# Mutating a minibinder against a UrcA family protein

The target is a UrcA family protein from Asticcacaulis: MSRRLALSALLAFLTPMSAHADTAFNDAVLRYEINMKNVEVQVTGAATQAQLGQDAAACAALKEAIKSYDYALGSLDMAEKAPANPADKPRPTKEQFETARQDIRDKKAMFAPIVEESCNRAKVK

The starting binder is: MTFKEAYEKIAEKAKKADLKNYEEVKNLVEKEAKKLGVEPKGIIVLILIILRVLVFGNDEDAYEIAKIID

Here is the predicted structure of the unmutated complex.
Amino acid sequence: MSRRLALSALLAFLTPMSAHADTAFNDAVLRYEINMKNVEVQVTGAATQAQLGQDAAACAALKEAIKSYDYALGSLDMAEKAPANPADKPRPTKEQFETARQDIRDKKAMFAPIVEESCNRAKVK
Amino acid sequence: MTFKEAYEKIAEKAKKADLKNYEEVKNLVEKEAKKLGVEPKGIIVLILIILRVLVFGNDEDAYEIAKIID
């Protein structure tokens, strides 16, 4: 009896994708984290492309980084609005949400001018 | 001097300089890069890598990027 139930648990274990983002809040937090990480990936890619003289690709990567910040802001809004659920990860306070939003705005402001510079280089060629 | 060596020197100055905005980062990087003889093409790459370090706080990846560029 119990060993056959264990085999069923092993089969459920083979569907790990069904286990992430199990609440609306947890999904929004995951989206936020993915978008914040993608900014780092895109900025690194832009530096590489700029070194290779691929100004159009560097411009595109920096634009994607800015979009990812905007998606992260949207994800914070969704997380704050999500209905409470017992399976939710610890929920930030209203003040913590606003601090995270301000952090994103500050980071966008830091990168926005080099996005413009990089994309202007792409046009001159 | 190698691009990696230029990055290392500029990054040390940038981390200590309490830079508050893009213009301060750009001005420091351009000034120091010209002193070290970095080609104009490399200046935007240095600005990007230094911004990455200052904003994300992880210079291990930026150092590896600078090393590969060399």

All structures and outcomes described here are computed predictions, and none comes from an experiment.

1. When Val45Thr is introduced into the starting binder, our first incumbent, predicted binding declines. Valine rests against target Ala50 and Gln51, whereas threonine trades Ala50 for Ala47 and hydrogen-bonds to Gln51. New hydrogen bonds evidently do not guarantee a gain, and the mutation is dropped.

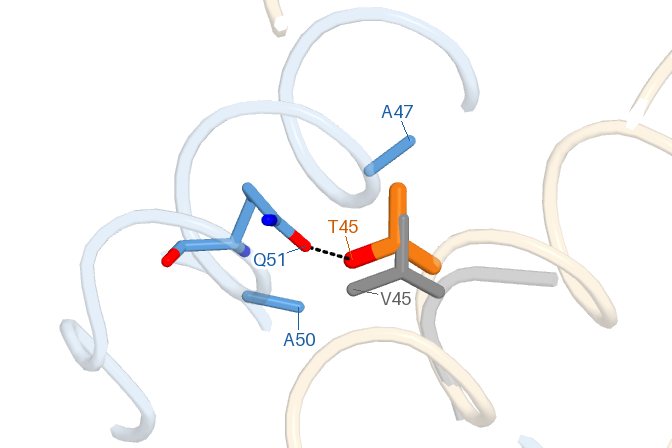
Val45Thr beside target Ala47, Ala50 and Gln51, with the old side chain gray, the new one orange and target residues blue. Only one of the repeated predictions is pictured each time, with dashes for its possible hydrogen bonds; the text counts only contacts that most of the models share.

2. Variant Leu51Ile+Val55Leu+Ile69Asn has lower predicted affinity than the incumbent and is set aside. Binder positions 51 and 55 keep their partners among target Lys107, Met110, Phe111 and Ile114, while the new asparagine hydrogen-bonds to target Gln51. The reshaped hydrophobic side chains may fit less well, but the contacts do not explain the loss.

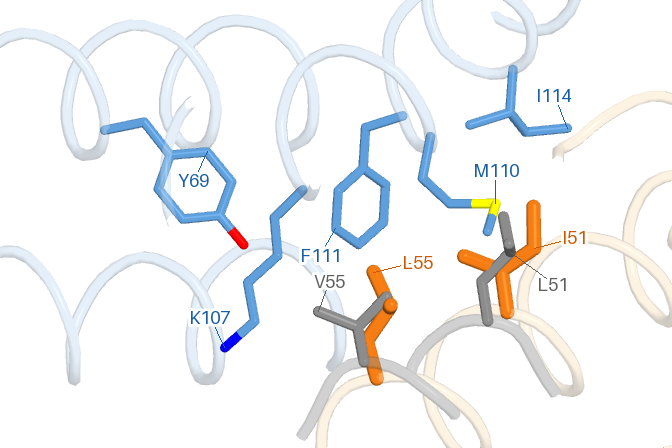
Leu51Ile+Val55Leu near target Lys107, Met110, Phe111 and Ile114.

3. Introducing Glu24Asp+Ile44Leu+Ile69Asn is predicted to raise binding. Binder Leu44 keeps target Ile114 and Arg121 and exchanges Ser118 for Glu117. Binder Asn69 replaces a nonpolar contact with a hydrogen bond to the backbone of target Gln51, and position 24 has no lasting contact before or after. No mutation can be credited alone, and all three pass into the new incumbent.

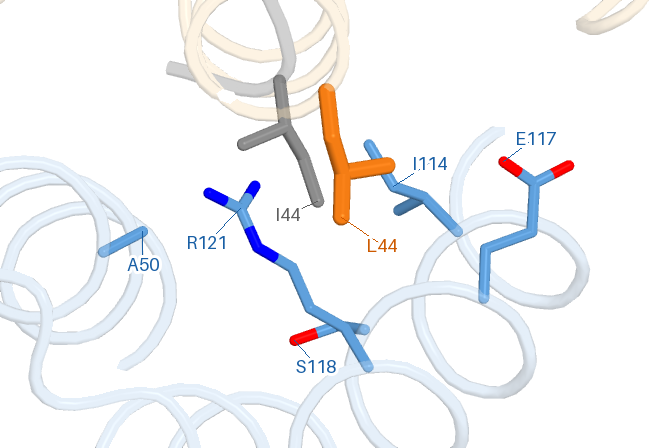
Ile44Leu near target Ile114, Glu117, Ser118 and Arg121.

4. Modelled binding after Lys20Leu+Ile49Leu+Phe56Arg deteriorates sharply, so the incumbent stays. Binder Phe56 lies against target Val39, Glu40, Val43 and Phe111. Arginine keeps only Glu40, forming a salt bridge, and the binder shifts. Since binder positions 20 and 49 had only glancing contacts to lose, removing the ring from a largely hydrophobic patch is the likeliest cause.

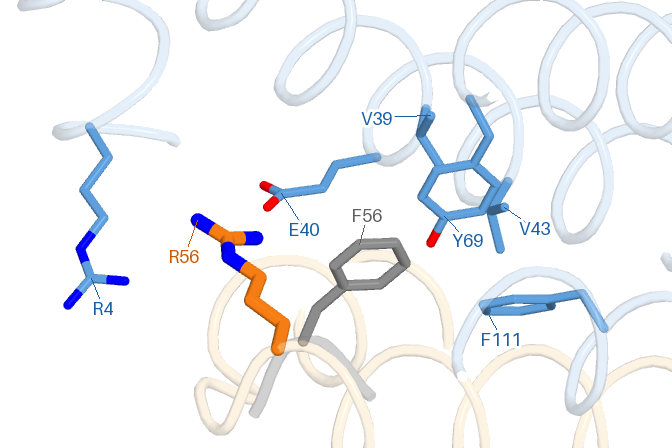
Phe56Arg near target Val39, Glu40, Val43 and Phe111.

5. Leu48Glu+Arg52Asp+Phe56Tyr, compared with the incumbent, produces much looser predicted binding. Binder Glu48 loses target Ala46, Ala47 and Leu62, and binder Asp52 loses the salt bridge to target Glu40 and the hydrogen bond to Thr44. The tyrosine gives up target Val39 but hydrogen-bonds to Tyr69. Placing acids against a nonpolar surface and near target Glu40 is probably costly, and the variant is discarded.

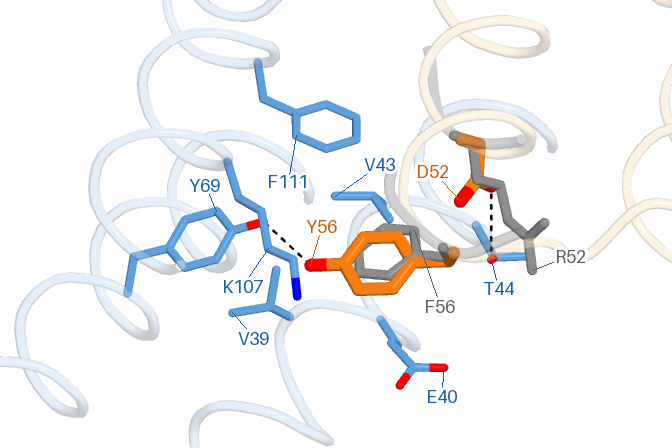
Arg52Asp+Phe56Tyr near target Glu40, Val43, Thr44, Tyr69 and Phe111.

6. When Glu30Lys+Lys41Glu+Ile68Lys enters the incumbent, predicted binding declines steeply. Binder position 41 loses its backbone hydrogen bond to target Arg121, and position 30 has no lasting contact either way. Binder Ile68 covers target Thr48, Gln51 and Leu52, whereas lysine only grazes Gln51. Either loss could matter, and nothing is kept.

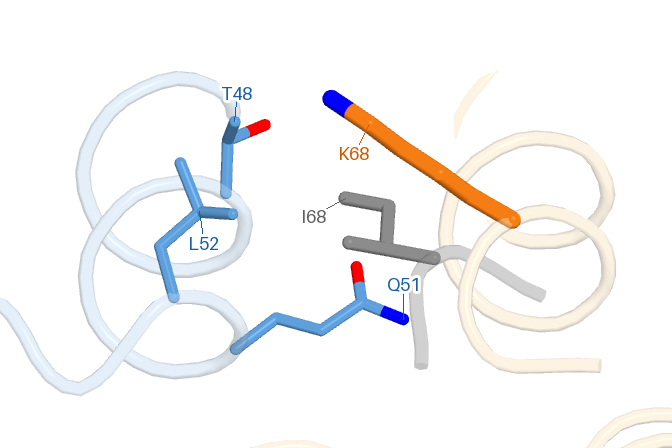
Ile68Lys near target Thr48, Gln51 and Leu52.

7. Variant Tyr22Arg has far lower computed affinity and is rejected. Tyrosine lies against target Pro113 and Ile114 and hydrogen-bonds to Glu117, while arginine finds no stable partner. The binder shifts, and its Leu44 and Leu48 both lose target Ile114. This single mutation suggests that the ring helps seat the neighboring interface.

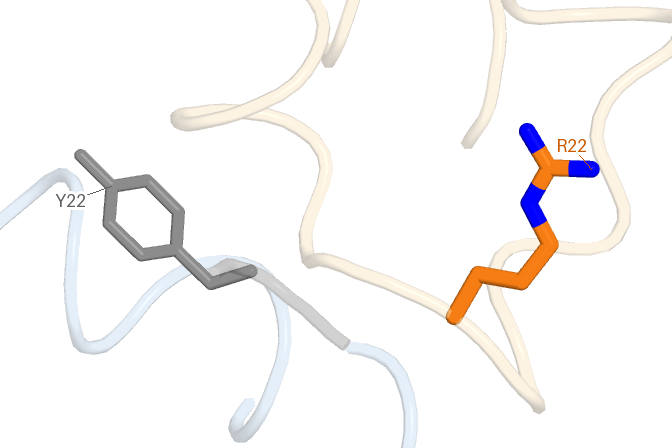
Tyr22Arg, with the earlier binder superimposed on the variant's pose.

8. Introducing Val45Met+Leu48Ile+Ala66Gln is expected to lower binding greatly. Methionine trades target Ala50 for Ala47, isoleucine loses target Ala46 and Leu62, and binder position 66 loses its backbone hydrogen bond to target Gln51. The binder also moves, perhaps to accommodate the larger side chains at its positions 45 and 66. The incumbent stands.

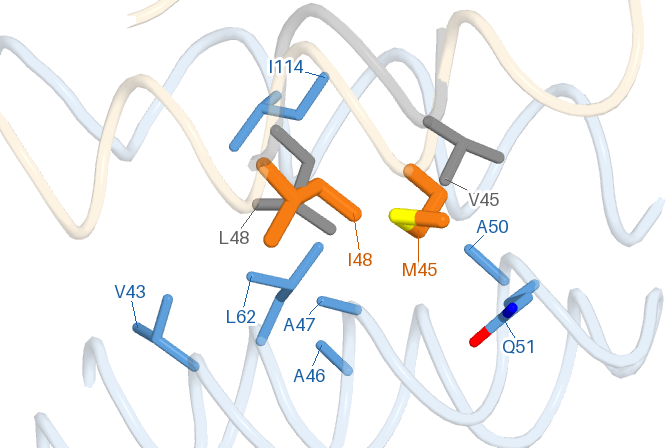
Val45Met+Leu48Ile near target Ala46, Ala47, Ala50, Gln51 and Leu62.

9. Predicted binding after Leu48Ile alone remains comparable, and leucine is retained. Isoleucine again loses target Ala46 and Leu62 while holding Ala47 and Ile114. The previous variant's large loss therefore probably involves Val45Met or Ala66Gln, alone or in combination with the other changes.

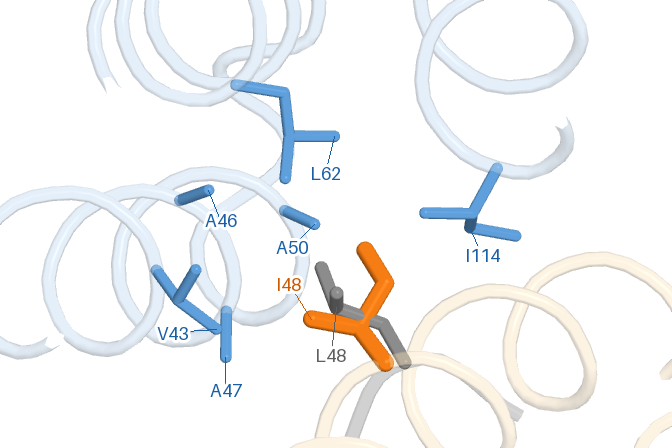
Leu48Ile near target Ala46, Ala47, Leu62 and Ile114.

10. Asn21Ile+Leu51Trp+Ile65Phe produces far looser modelled binding than the incumbent and is dropped. Binder Leu51 sits against target Phe111 and Ile114, binder Ile65 meets target Ala47, and binder Asn21 just brushes target Met110. The variant cannot be placed reliably, so its contacts are unknown, though the bulky rings may crowd the interface.

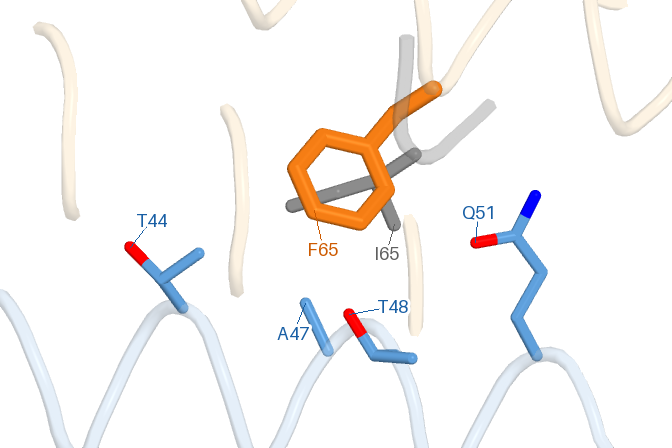
Ile65Phe with target Thr44, Ala47, Thr48 and Gln51.

11. When Lys41Glu+Leu44Ile+Phe56Gly is introduced, predicted binding falls sharply. Glycine gives up target Val39, Val43 and Phe111, glutamate loses target Arg121, isoleucine loses target Ile114, and the binder shifts. The missing ring is a plausible main cause, although it is not tested alone here. The incumbent is unchanged.

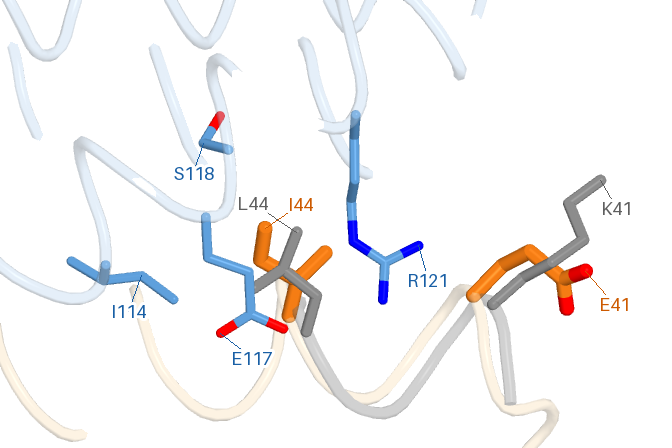
Lys41Glu+Leu44Ile near target Ile114, Glu117, Ser118 and Arg121.

12. Variant Val45Thr, made on the current incumbent, has increased predicted affinity and replaces it. Threonine touches target Ala50 and Gln51 just as valine does, so the contacts do not explain the gain. The same mutation was unfavorable in the starting binder, which suggests that its effect depends on the surrounding sequence.

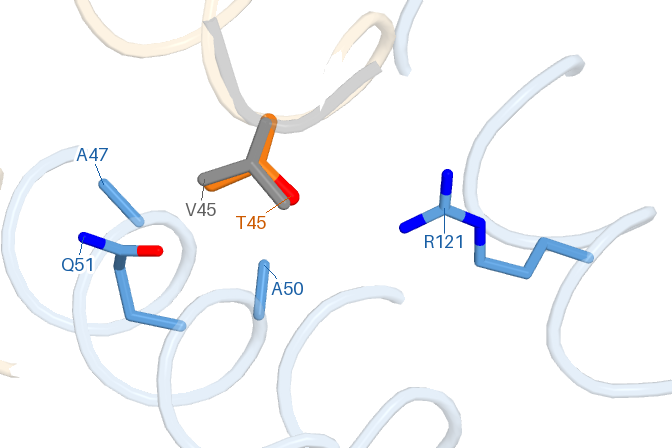
Val45Thr near target Ala47, Ala50, Gln51 and Arg121.

13. Introducing Phe3Ser+Arg52Glu+Phe56Arg is predicted to lower binding severely, and no dependable arrangement of the complex emerges. The mutations remove one ring from target Gln51, the arginine paired with target Glu40, and another ring from the patch around target Phe111. Their effects cannot be separated, and none is carried forward.

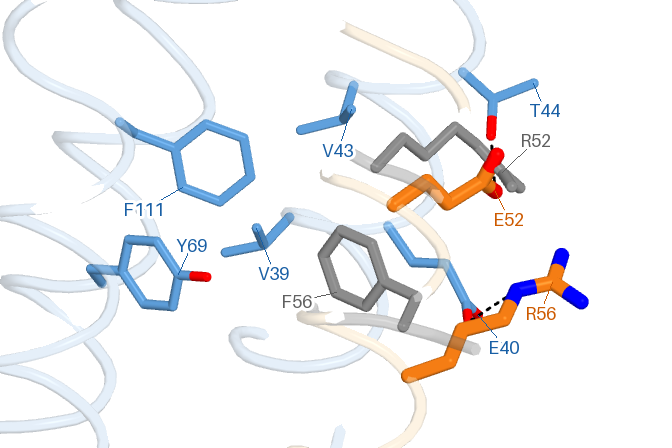
Arg52Glu+Phe56Arg with target Val39, Glu40, Val43, Thr44 and Phe111.

14. Computed binding after Lys20Asn+Asn21Thr+Arg52Ile improves, giving a new incumbent. Isoleucine stays against target Val43 and Thr44 without arginine's salt bridge or hydrogen bond, and binder Asn58 now hydrogen-bonds to target Glu40. Binder positions 20 and 21 still only skim target Met110. The salt bridge thus appears dispensable, although the gain belongs to the three mutations together.

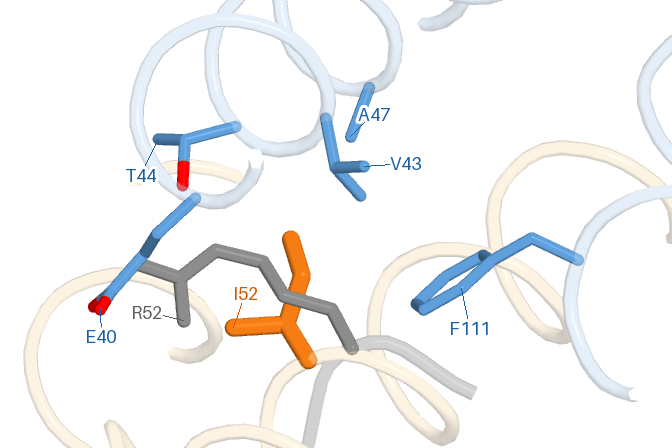
Arg52Ile near target Glu40, Val43 and Thr44.

15. Leu44Met+Ile47Thr+Ile68Tyr produces roughly equivalent predicted binding, so the incumbent remains. Methionine adds target Glu117, threonine keeps target Ile114, and tyrosine holds target Thr48 but loses Gln51 and Leu52. Gains and losses may cancel, or each may be small.

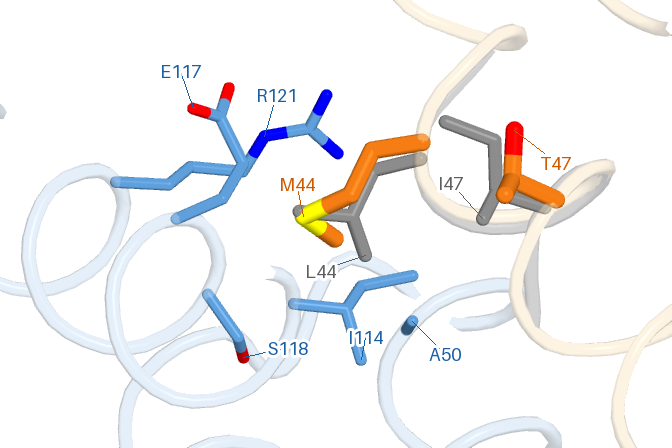
Leu44Met+Ile47Thr near target Ile114, Glu117, Ser118 and Arg121.

16. When Phe56Pro is introduced, predicted binding declines drastically, and the binder has no reliable placement. Proline removes the ring that meets target Val39, Glu40, Val43 and Phe111. Lacking a backbone amide hydrogen, it may also distort the binder's third helix. Phenylalanine stays.

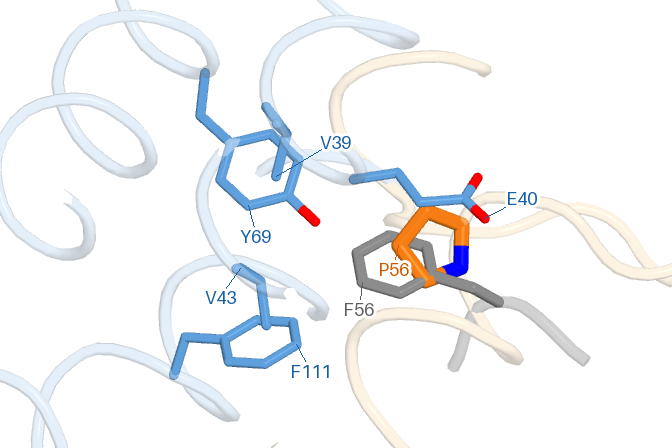
Phe56Pro superimposed on the earlier design's pose, with target Val39, Glu40, Val43 and Phe111.

17. Variant Ile65Val about matches the incumbent in predicted affinity and is not adopted. Valine keeps target Ala47 and gains Thr48 while losing Gln51, including the backbone hydrogen bond. A smaller branched side chain seems sufficient here.

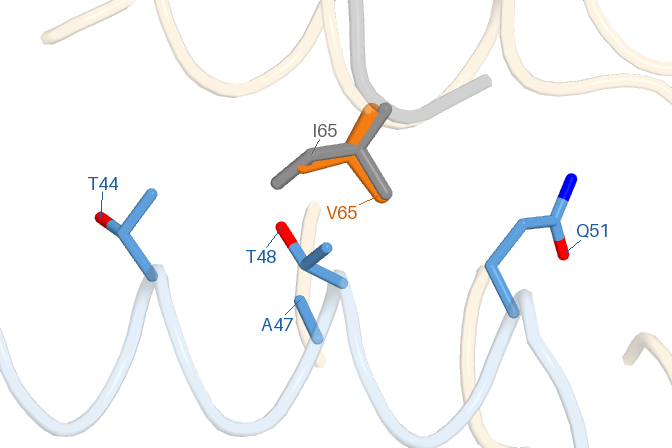
Ile65Val near target Ala47, Thr48 and Gln51.

18. Introducing Leu44Pro is expected to leave binding about intact. Proline exchanges target Ile114, Ser118 and Arg121 for Glu117, and binder Lys41 loses its hydrogen bond to target Arg121. New contacts from binder Thr45 to target Ala50, and from binder Leu48 to target Ala46 and Phe111, may compensate. The incumbent keeps leucine.

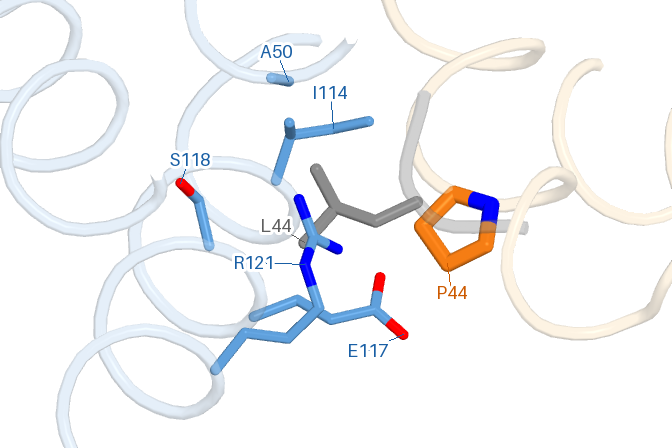
Leu44Pro near target Ile114, Glu117, Ser118 and Arg121.

19. Modelled binding after Ala11Val remains comparable, and the mutation is not kept. Neither residue at this site in the binder's first helix makes lasting contact with the target. Binder Leu51 loses target Ile114, at no evident cost.

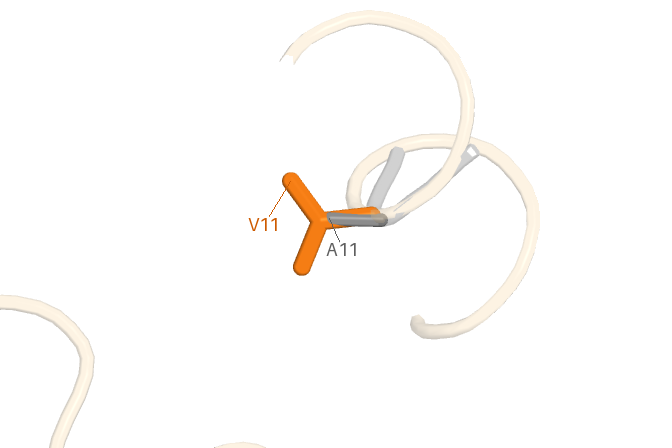
Ala11Val in the binder, with no target residue near enough to show.

The best design is variant 14, whose predicted binding is far better than that of the starting binder and whose interface is modelled with confidence. It carries Lys20Asn+Asn21Thr+Glu24Asp+Ile44Leu+Val45Thr+Arg52Ile+Ile69Asn.

Its sequence is: MTFKEAYEKIAEKAKKADLNTYEDVKNLVEKEAKKLGVEPKGILTLILIILIVLVFGNDEDAYEIAKIND

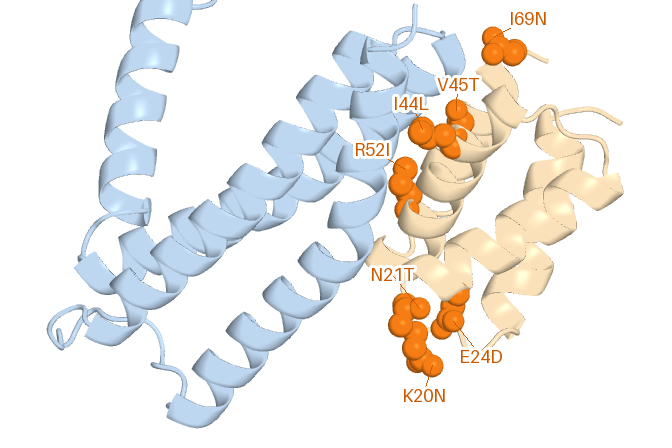
The final complex, with the target pale blue, the binder pale orange and side chains that differ from the start as orange spheres.

Against this target, the predictions favor a largely hydrophobic face on the binder's third helix, supported by its neighboring helices. The clearest preferences are for aromatic rings: binder Tyr22 against target Pro113 and Ile114, and binder Phe56 against target Val39, Val43 and Phe111. Aliphatic side chains at binder positions 48, 51, 52 and 55 cover the surface around target Val43, Ala47, Phe111 and Ile114. Around target Gln51, the favored design combines nonpolar binder Ile65 and Ile68 with polar Thr45 and Asn69, though the threonine helps only in the later background.

Binder position 44 is permissive, and isoleucine at 48 or valine at 65 is tolerated. The predictions argue against arginine at 22 and against removing the ring at 56. Less certainly, because these mutations come in groups, they also disfavor acids at 41, 48 or 52, lysine at 68, and added bulk at 45, 51, 65 or 66. Overall, they favor preserving hydrophobic fit over trading it for a salt bridge or hydrogen bond.